# Mutating an antibody Fv against a T9SS type A sorting domain

The target is a T9SS type A sorting domain-containing protein from an Ignavibacteria bacterium.

Target sequence: MVAIGSPDRFSLAQNYPNPFNPTTTIVYGIPNNGPVTLKVYDNLGREVRTLVNEPKTAGFYTLTFSAPDLSSGVYFYKLESGNFVTVKRMILMK

Starting Fv, with each chain numbered sequentially: VH: EVKLVESGGGLVKPGGSLKLSCAASGFDFSGFKMSWVRQTPEKRLEWVATISTDGSNIYSLDSVKGRFTFFRDNARNTLYLQMSSLRSEDTAMYFCSRDNVFRGLDYWGQGTLVTVSS VL: DVLMTQTPLSLPVGLGDQASISCRSSQSLDEYREEVYLEWYLQKPGQSPKLLIYKVSNRASGVPDRFSGSGSGTDFTLKISRVEAEDLGVYYCFQGTSTPYTFGGGTKLEIK

This is the structural model for those sequences.
Amino acid sequence: MVAIGSPDRFSLAQNYPNPFNPTTTIVYGIPNNGPVTLKVYDNLGREVRTLVNEPKTAGFYTLTFSAPDLSSGVYFYKLESGNFVTVKRMILMK
Amino acid sequence: EVKLVESGGGLVKPGGSLKLSCAASGFDFSGFKMSWVRQTPEKRLEWVATISTDGSNIYSLDSVKGRFTFFRDNARNTLYLQMSSLRSEDTAMYFCSRDNVFRGLDYWGQGTLVTVSS
Amino acid sequence: DVLMTQTPLSLPVGLGDQASISCRSSQSLDEYREEVYLEWYLQKPGQSPKLLIYKVSNRASGVPDRFSGSGSGTDFTLKISRVEAEDLGVYYCFQGTSTPYTFGGGTKLEIK
């Protein structure tokens, strides 16, 4: 029997597909209720998108990111909630 | 070339007000959060505030909340700090800095001096 | 608030000597984090601070390889392998992890 519940820690999964064109899926886990941001940056550190900027309850979340208007290249997505901060790299290949 | 130029500093009495500006050029200003850092006469550095790319989120020292207002005009590539109810402990050189999410405070202006004295 | 304590406060060195500066935080900077926003800044006399090291150990653009950063948890170190005259000034560590963000008290590197 597999038990399904809230995550016991923050997590940010590698996007899939990666490389992507122009759509990819990002999965993240929030163990405690609180404010959450998930933002996308280019390789110079310029913020190019906000994907999440709101309070979230504990749980696993899936979002679809589509970037038809961005140039091919390396991008970063950063999950932040309270003291938790993690960054992953993704590749847009049009 | 990234360039940041602060202005608006001066001598002011306690309880007074002053508006600082930071003119930015050489980068996509609207794509970066910005920070104010001050340096006291004792040469201590103190982070004052950070403002998000669109100006919607501001984090600041508790000691300046309610007295300092932070805002930006992305159309004019300018960062602002409106100070009021100034105290002697606010005396400092005020720097604006580009807050790079990966590399920290990667560019700083020359600073503008604020002196609060009776 | 995270207190950042630097030692020593003053560091006299001879040119060509190795220098080592310590920064200790009152709380772990890497608990529950994959990224540690610990930075080092140099302020030369009459100048604004300049970024030297970001994320503990990465040199900023244009920073010579004689500068190196290391550390984890609460203990961080900046080393200069061969001090040159242009390295003189005040060094500050900084944590950009928890608001309010905080600087160390500074270490003045000077010729003995």

All structures and binding effects described here are predicted by computation, and none is measured in the laboratory.

1. Heavy-chain V101F ranks far worse than the parent. V101 sits in CDR-H3 and packs against target Y41, G45 and K78. With phenylalanine there, the Fv has no reliable placement on the target, so there are no new contacts to read. A plausible explanation is that the ring needs more room than this spot offers.

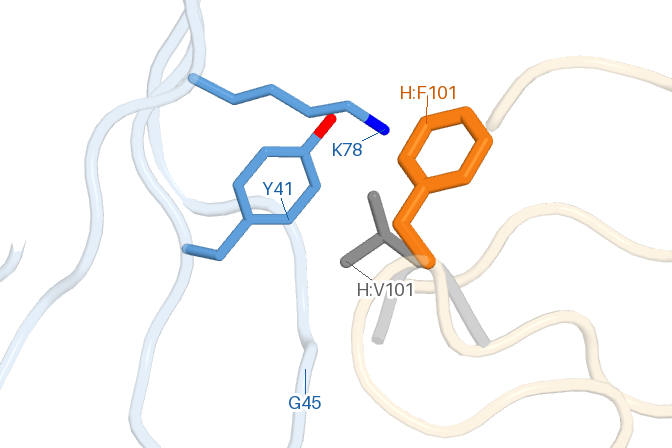
Heavy-chain V101F beside target Y41, G45 and K78, with the old side chain in gray, the new one in orange and target residues in blue. The close-ups each come from a single predicted structure, whose polar contacts are dashed; the text counts only contacts that most of the models share.

2. Heavy-chain F102H, one position along, is expected to hurt badly. The parent's phenylalanine lies against target Y41, G45 and F76, a largely nonpolar patch, and the mutant cannot be positioned with confidence. Histidine keeps a flat ring but adds polar nitrogens, which probably find little to repay their loss of water here.

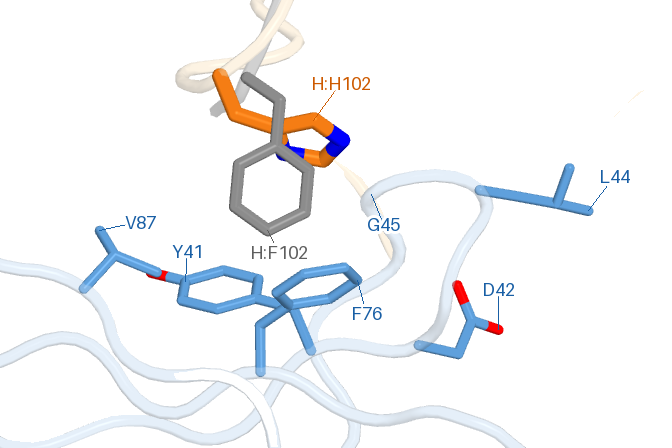
Heavy-chain F102H overlaid on the parent's pose, with target Y41, G45 and F76 among the residues shown.

3. With heavy-chain F32M, the design ranks far worse. This CDR-H1 phenylalanine rests on target G45 and R46, and the methionine mutant has no dependable pose. Glycine leaves the backbone exposed, and a rigid ring can cover both it and an arginine side chain. Flexible methionine may be a poor substitute for that flat face.

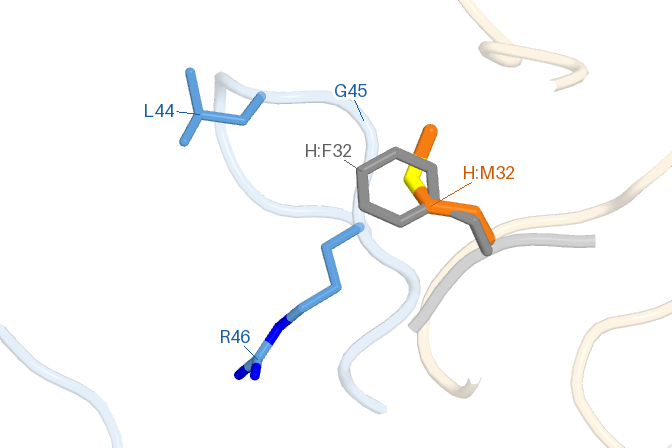
Heavy-chain F32M next to target L44, G45 and R46.

4. Heavy-chain G31R and F32W, combined with light-chain Y37P, are expected to hurt a great deal. In the parent, heavy-chain G31 makes a backbone-to-backbone hydrogen bond with target E47, beside the ring of F32. Light-chain Y37, in CDR-L1, only grazes target K78, V85 and V87. The mutant's placement is uncertain. Added bulk in CDR-H1 or a proline constraining CDR-L1 could be responsible, but the three mutations cannot be judged separately.

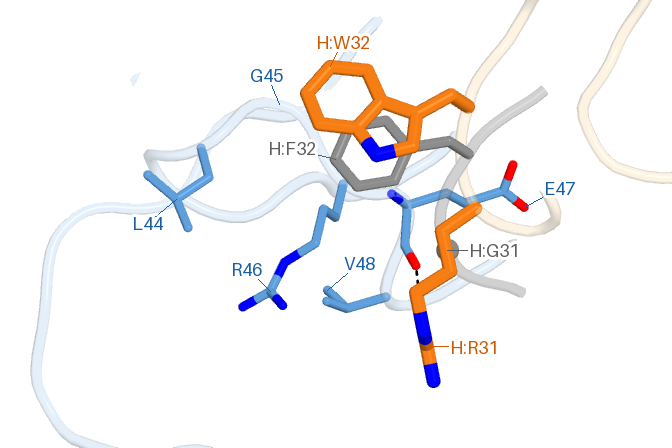
Heavy-chain F32W and G31R alongside target residues L44 to V48.

5. Heavy-chain F32I ranks far below the parent. No trustworthy pose replaces the original packing on target G45 and R46. Isoleucine is strongly hydrophobic, but it is branched and shorter than phenylalanine. Together with the methionine result, this suggests that hydrophobicity alone does not satisfy this position.

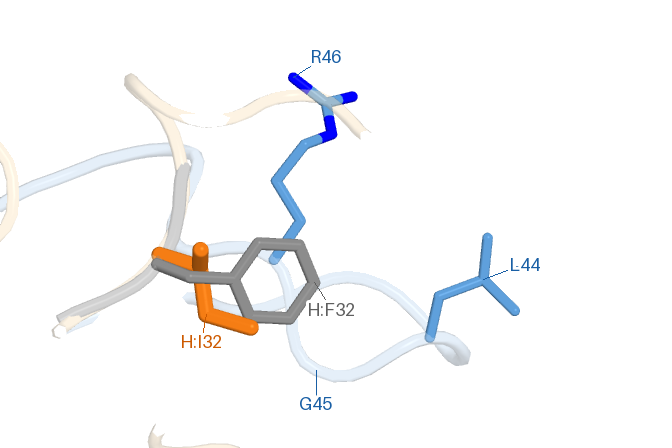
Heavy-chain F32I superposed on the parent's pose, near target L44, G45 and R46.

6. Heavy-chain F102L is expected to help, and this mutant becomes the parent. Leucine keeps the packing on target G45 and F76 but gives up Y41. Elsewhere, heavy-chain V101 loses its contact with target G45, while light-chain E35 gains one with target V87. Given the histidine result, nonpolar character seems to matter more here than a ring, and the smaller side chain may let the neighboring loops settle differently.

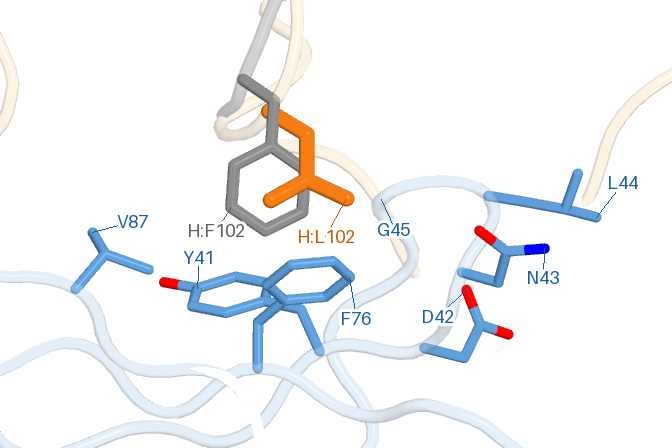
Heavy-chain F102L among target residues including Y41, G45, F76 and V87.

7. Heavy-chain V101A ranks better and is carried forward. Valine packs on target Y41 and K78, whereas alanine keeps Y41 and hydrogen-bonds to K78 through its own backbone. Three other contacts appear: heavy-chain L102 reaches target Y41, light-chain E35 packs on target V85, and light-chain Y37 hydrogen-bonds to target K78. Removing two methyl groups probably lets the surfaces fit more closely, which agrees with the poor result for phenylalanine at this position.

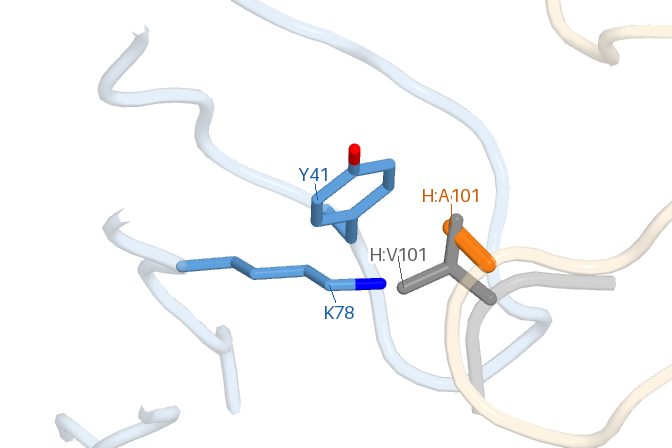
Heavy-chain V101A with target Y41 and K78.

8. The heavy-chain combination G31H, A101D and R103Q ranks far worse. The parent uses G31 to bond with target E47, A101 to meet target Y41 and K78, and R103 in CDR-H3 to hydrogen-bond to the backbone of target N43 and L44. The mutant yields no convincing pose. Aspartate might look like a partner for target K78, but it also puts a charge where a methyl group packs on a ring. That is only one possible cause among three simultaneous mutations.

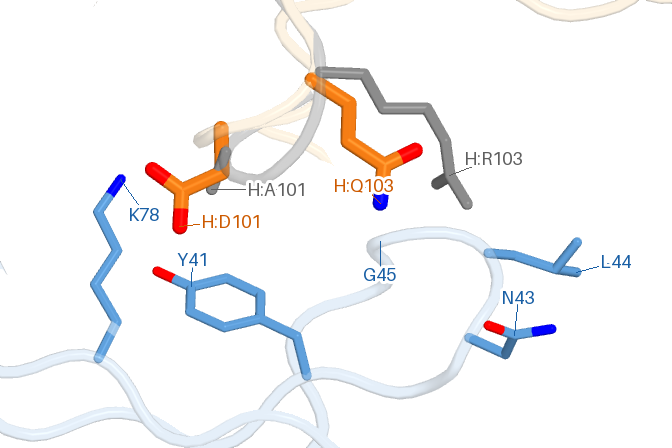
Heavy-chain A101D and R103Q overlaid on the parent's pose, with target Y41, N43, L44, G45 and K78.

9. Heavy-chain A101I and R103H, together with light-chain R33Y, are expected to hurt severely. Besides altering two CDR-H3 contacts, this mutant replaces a CDR-L1 arginine that packs on target N83 and hydrogen-bonds to its backbone. The resulting arrangement is too uncertain to interpret. Isoleucine restores bulk where trimming is favored, although the loss of either arginine could also contribute.

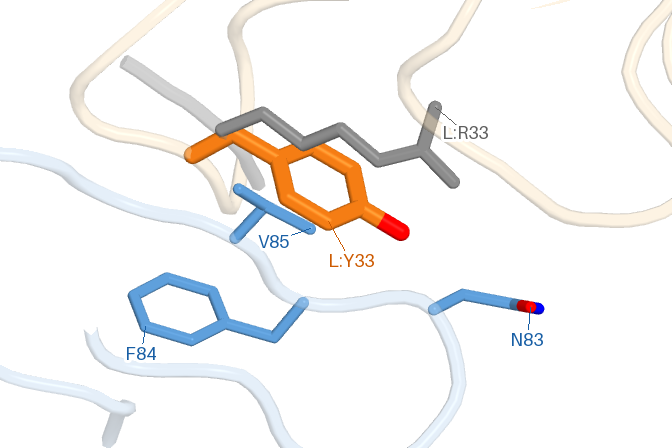
Light-chain R33Y beside target N83, F84 and V85.

10. Heavy-chain N57T and R103Y with light-chain Y32G rank better, and all three pass into the new parent. Heavy-chain Y103 keeps the hydrogen bond to the backbone of target N43, and trades the one to L44 for packing against that residue. Tyrosine suits such a spot, since it offers both a hydrogen-bonding hydroxyl and a nonpolar ring. In CDR-H2, heavy-chain N57 just brushes target N53, and threonine makes no persistent contact. Light-chain position 32 grazes target F84 before and after. The clearest contact change is at heavy-chain 103, but no single mutant establishes it as the source of the gain.

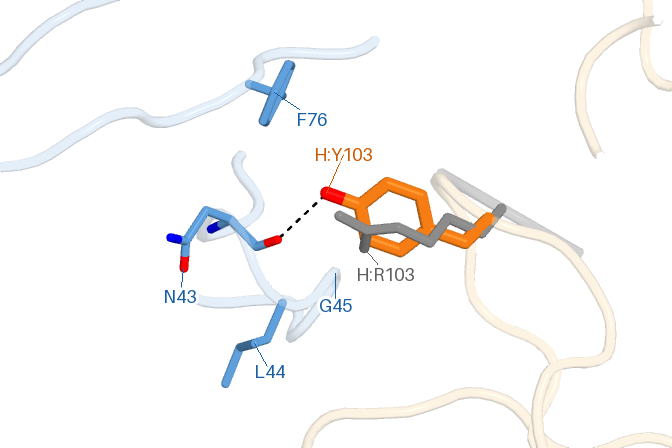
Heavy-chain R103Y with target N43, L44, G45 and F76.

11. Heavy-chain D28N is expected to hurt substantially. D28, in CDR-H1, packs on target R46 and forms a salt bridge with it. Asparagine holds no lasting contact with the target, and the Fv shifts. Because the two side chains are nearly the same size and shape, the negative charge is probably what matters.

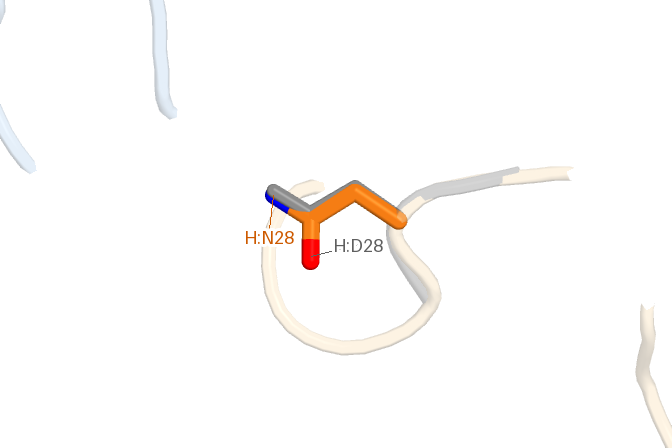
Heavy-chain D28N, with the parent laid onto the mutant's pose and no target residue near enough to show.

12. Heavy-chain G31V ranks far worse than the parent. The backbone hydrogen bond to target E47 gives way to one with target N33, on which valine also packs. As the pose shifts, heavy-chain D28 loses both its packing and its salt bridge with target R46, and light-chain E35 loses target V85. The original arrangement may leave no room for a side chain here, or it may need a backbone conformation that favors glycine.

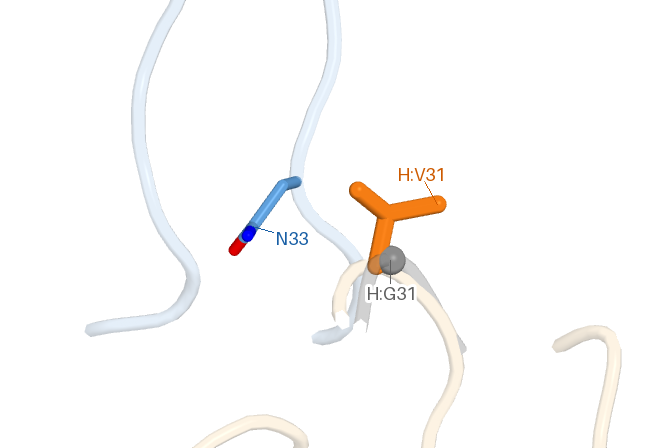
Heavy-chain G31V near target N33, with the parent superposed on the mutant's pose.

13. Heavy-chain G31N is expected to hurt heavily. The Fv adopts a different pose, with asparagine packing on target N33 and hydrogen-bonding to it, including backbone to backbone, in place of the bond to target E47. More contacts at one residue do not mean a better interface. Both a polar and a nonpolar replacement displace the Fv, which points to a need for glycine itself.

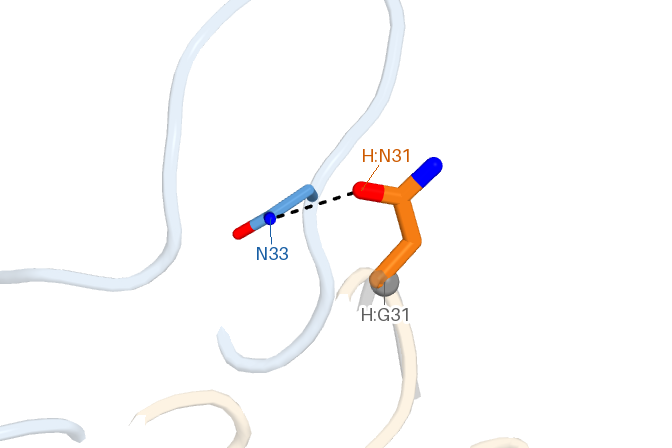
Heavy-chain G31N and target N33, with the parent laid onto the mutant's pose.

14. For heavy-chain F32T, the ranking is far worse. The packing on target G45 and R46 disappears, and threonine only skims target N32 in a different pose. A small, partly polar side chain presumably cannot cover the surface that the ring does.

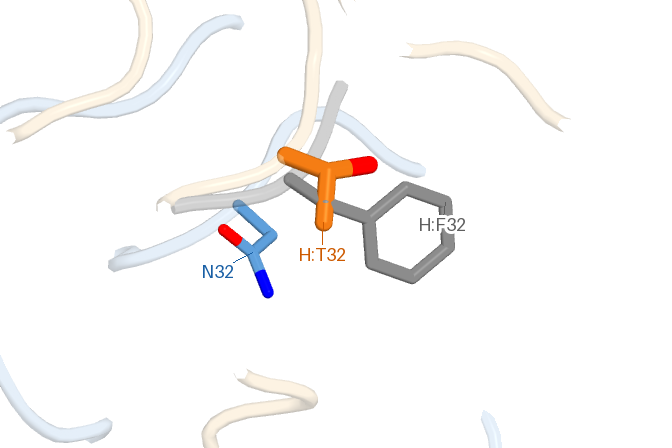
Heavy-chain F32T near target N32, with the parent overlaid on the mutant's pose.

15. Heavy-chain F32Y ranks about the same, so the parent keeps phenylalanine. Tyrosine preserves the packing on target G45 and R46 and adds a hydrogen bond to the backbone of target L44. That bond brings no clear gain, perhaps because it only offsets the cost of taking the hydroxyl out of water. The six-membered aromatic ring appears to be the important feature.

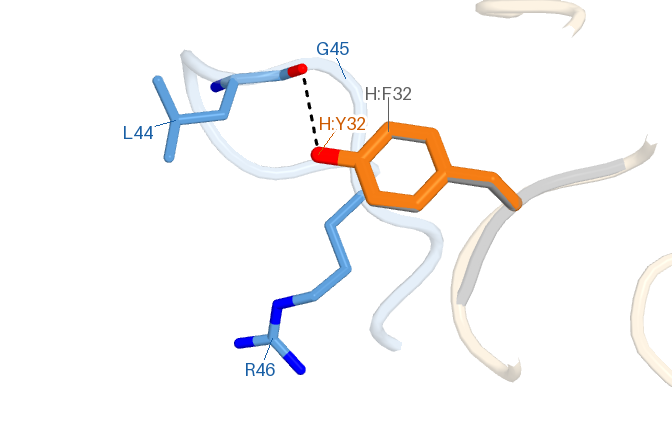
Heavy-chain F32Y against target L44, G45 and R46.

16. Light-chain G32A is expected to make little difference, and the parent stays as it is. Glycine and alanine both make only glancing contact with target F84. At the edge of the interface, an extra methyl group seems to have little to gain or disturb.

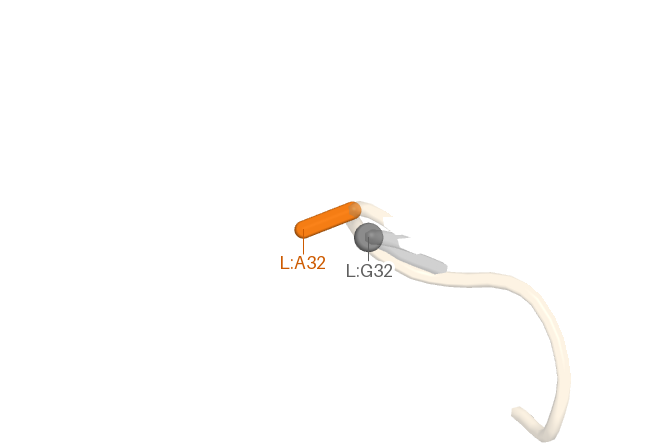
Light-chain G32A, with no target residue close enough to be drawn.

The best design overall is mutant 10, which carries heavy-chain N57T, V101A, F102L and R103Y and light-chain Y32G. It ranks far better than the starting Fv, and its interface is predicted with confidence.

Final sequence: VH: EVKLVESGGGLVKPGGSLKLSCAASGFDFSGFKMSWVRQTPEKRLEWVATISTDGSTIYSLDSVKGRFTFFRDNARNTLYLQMSSLRSEDTAMYFCSRDNALYGLDYWGQGTLVTVSS VL: DVLMTQTPLSLPVGLGDQASISCRSSQSLDEGREEVYLEWYLQKPGQSPKLLIYKVSNRASGVPDRFSGSGSGTDFTLKISRVEAEDLGVYYCFQGTSTPYTFGGGTKLEIK

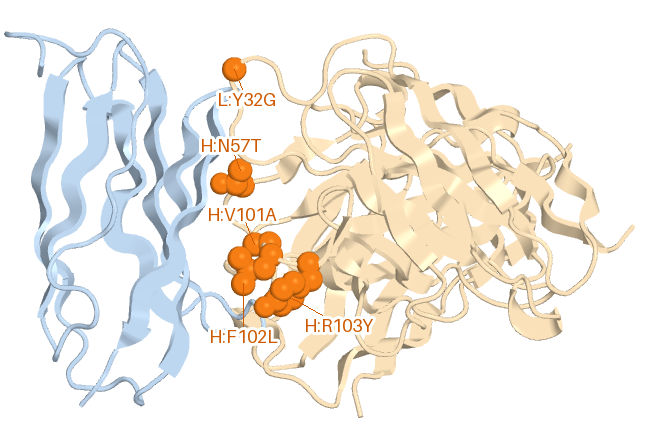
The whole final complex, with the target in pale blue, the Fv in pale orange and the side chains that differ from the start as orange spheres.

The predictions favor a binder that fits closely around the target's loop from N43 to E47 and the adjacent strand residues Y41, F76 and K78. In CDR-H1, that means a negative charge at heavy-chain 28 for target R46, glycine at 31 for the backbone bond to target E47, and phenylalanine or tyrosine at 32 over target G45 and R46. Heavy-chain T53 also packs on target E47, and heavy-chain N100 bonds to the backbone of target L44, though neither is varied here.

In CDR-H3, the preferred residues are a small alanine at heavy-chain 101 and a nonpolar leucine at 102. Tyrosine at 103 fits against target N43 and L44, but it is supported only as part of a triple mutation. Light-chain R33, E34, E35 and Y37 extend the interface over target N83, V85, T86, V87 and K78, with their individual contributions untested. Heavy-chain K33 lies near the like-charged target K78, a possible liability that also remains untested.

The changes the predictions disfavor are all clearest in the heavy chain: neutralizing position 28, adding a side chain at 31, removing the aromatic ring at 32, placing a bulky residue at 101 and putting a polar ring at 102.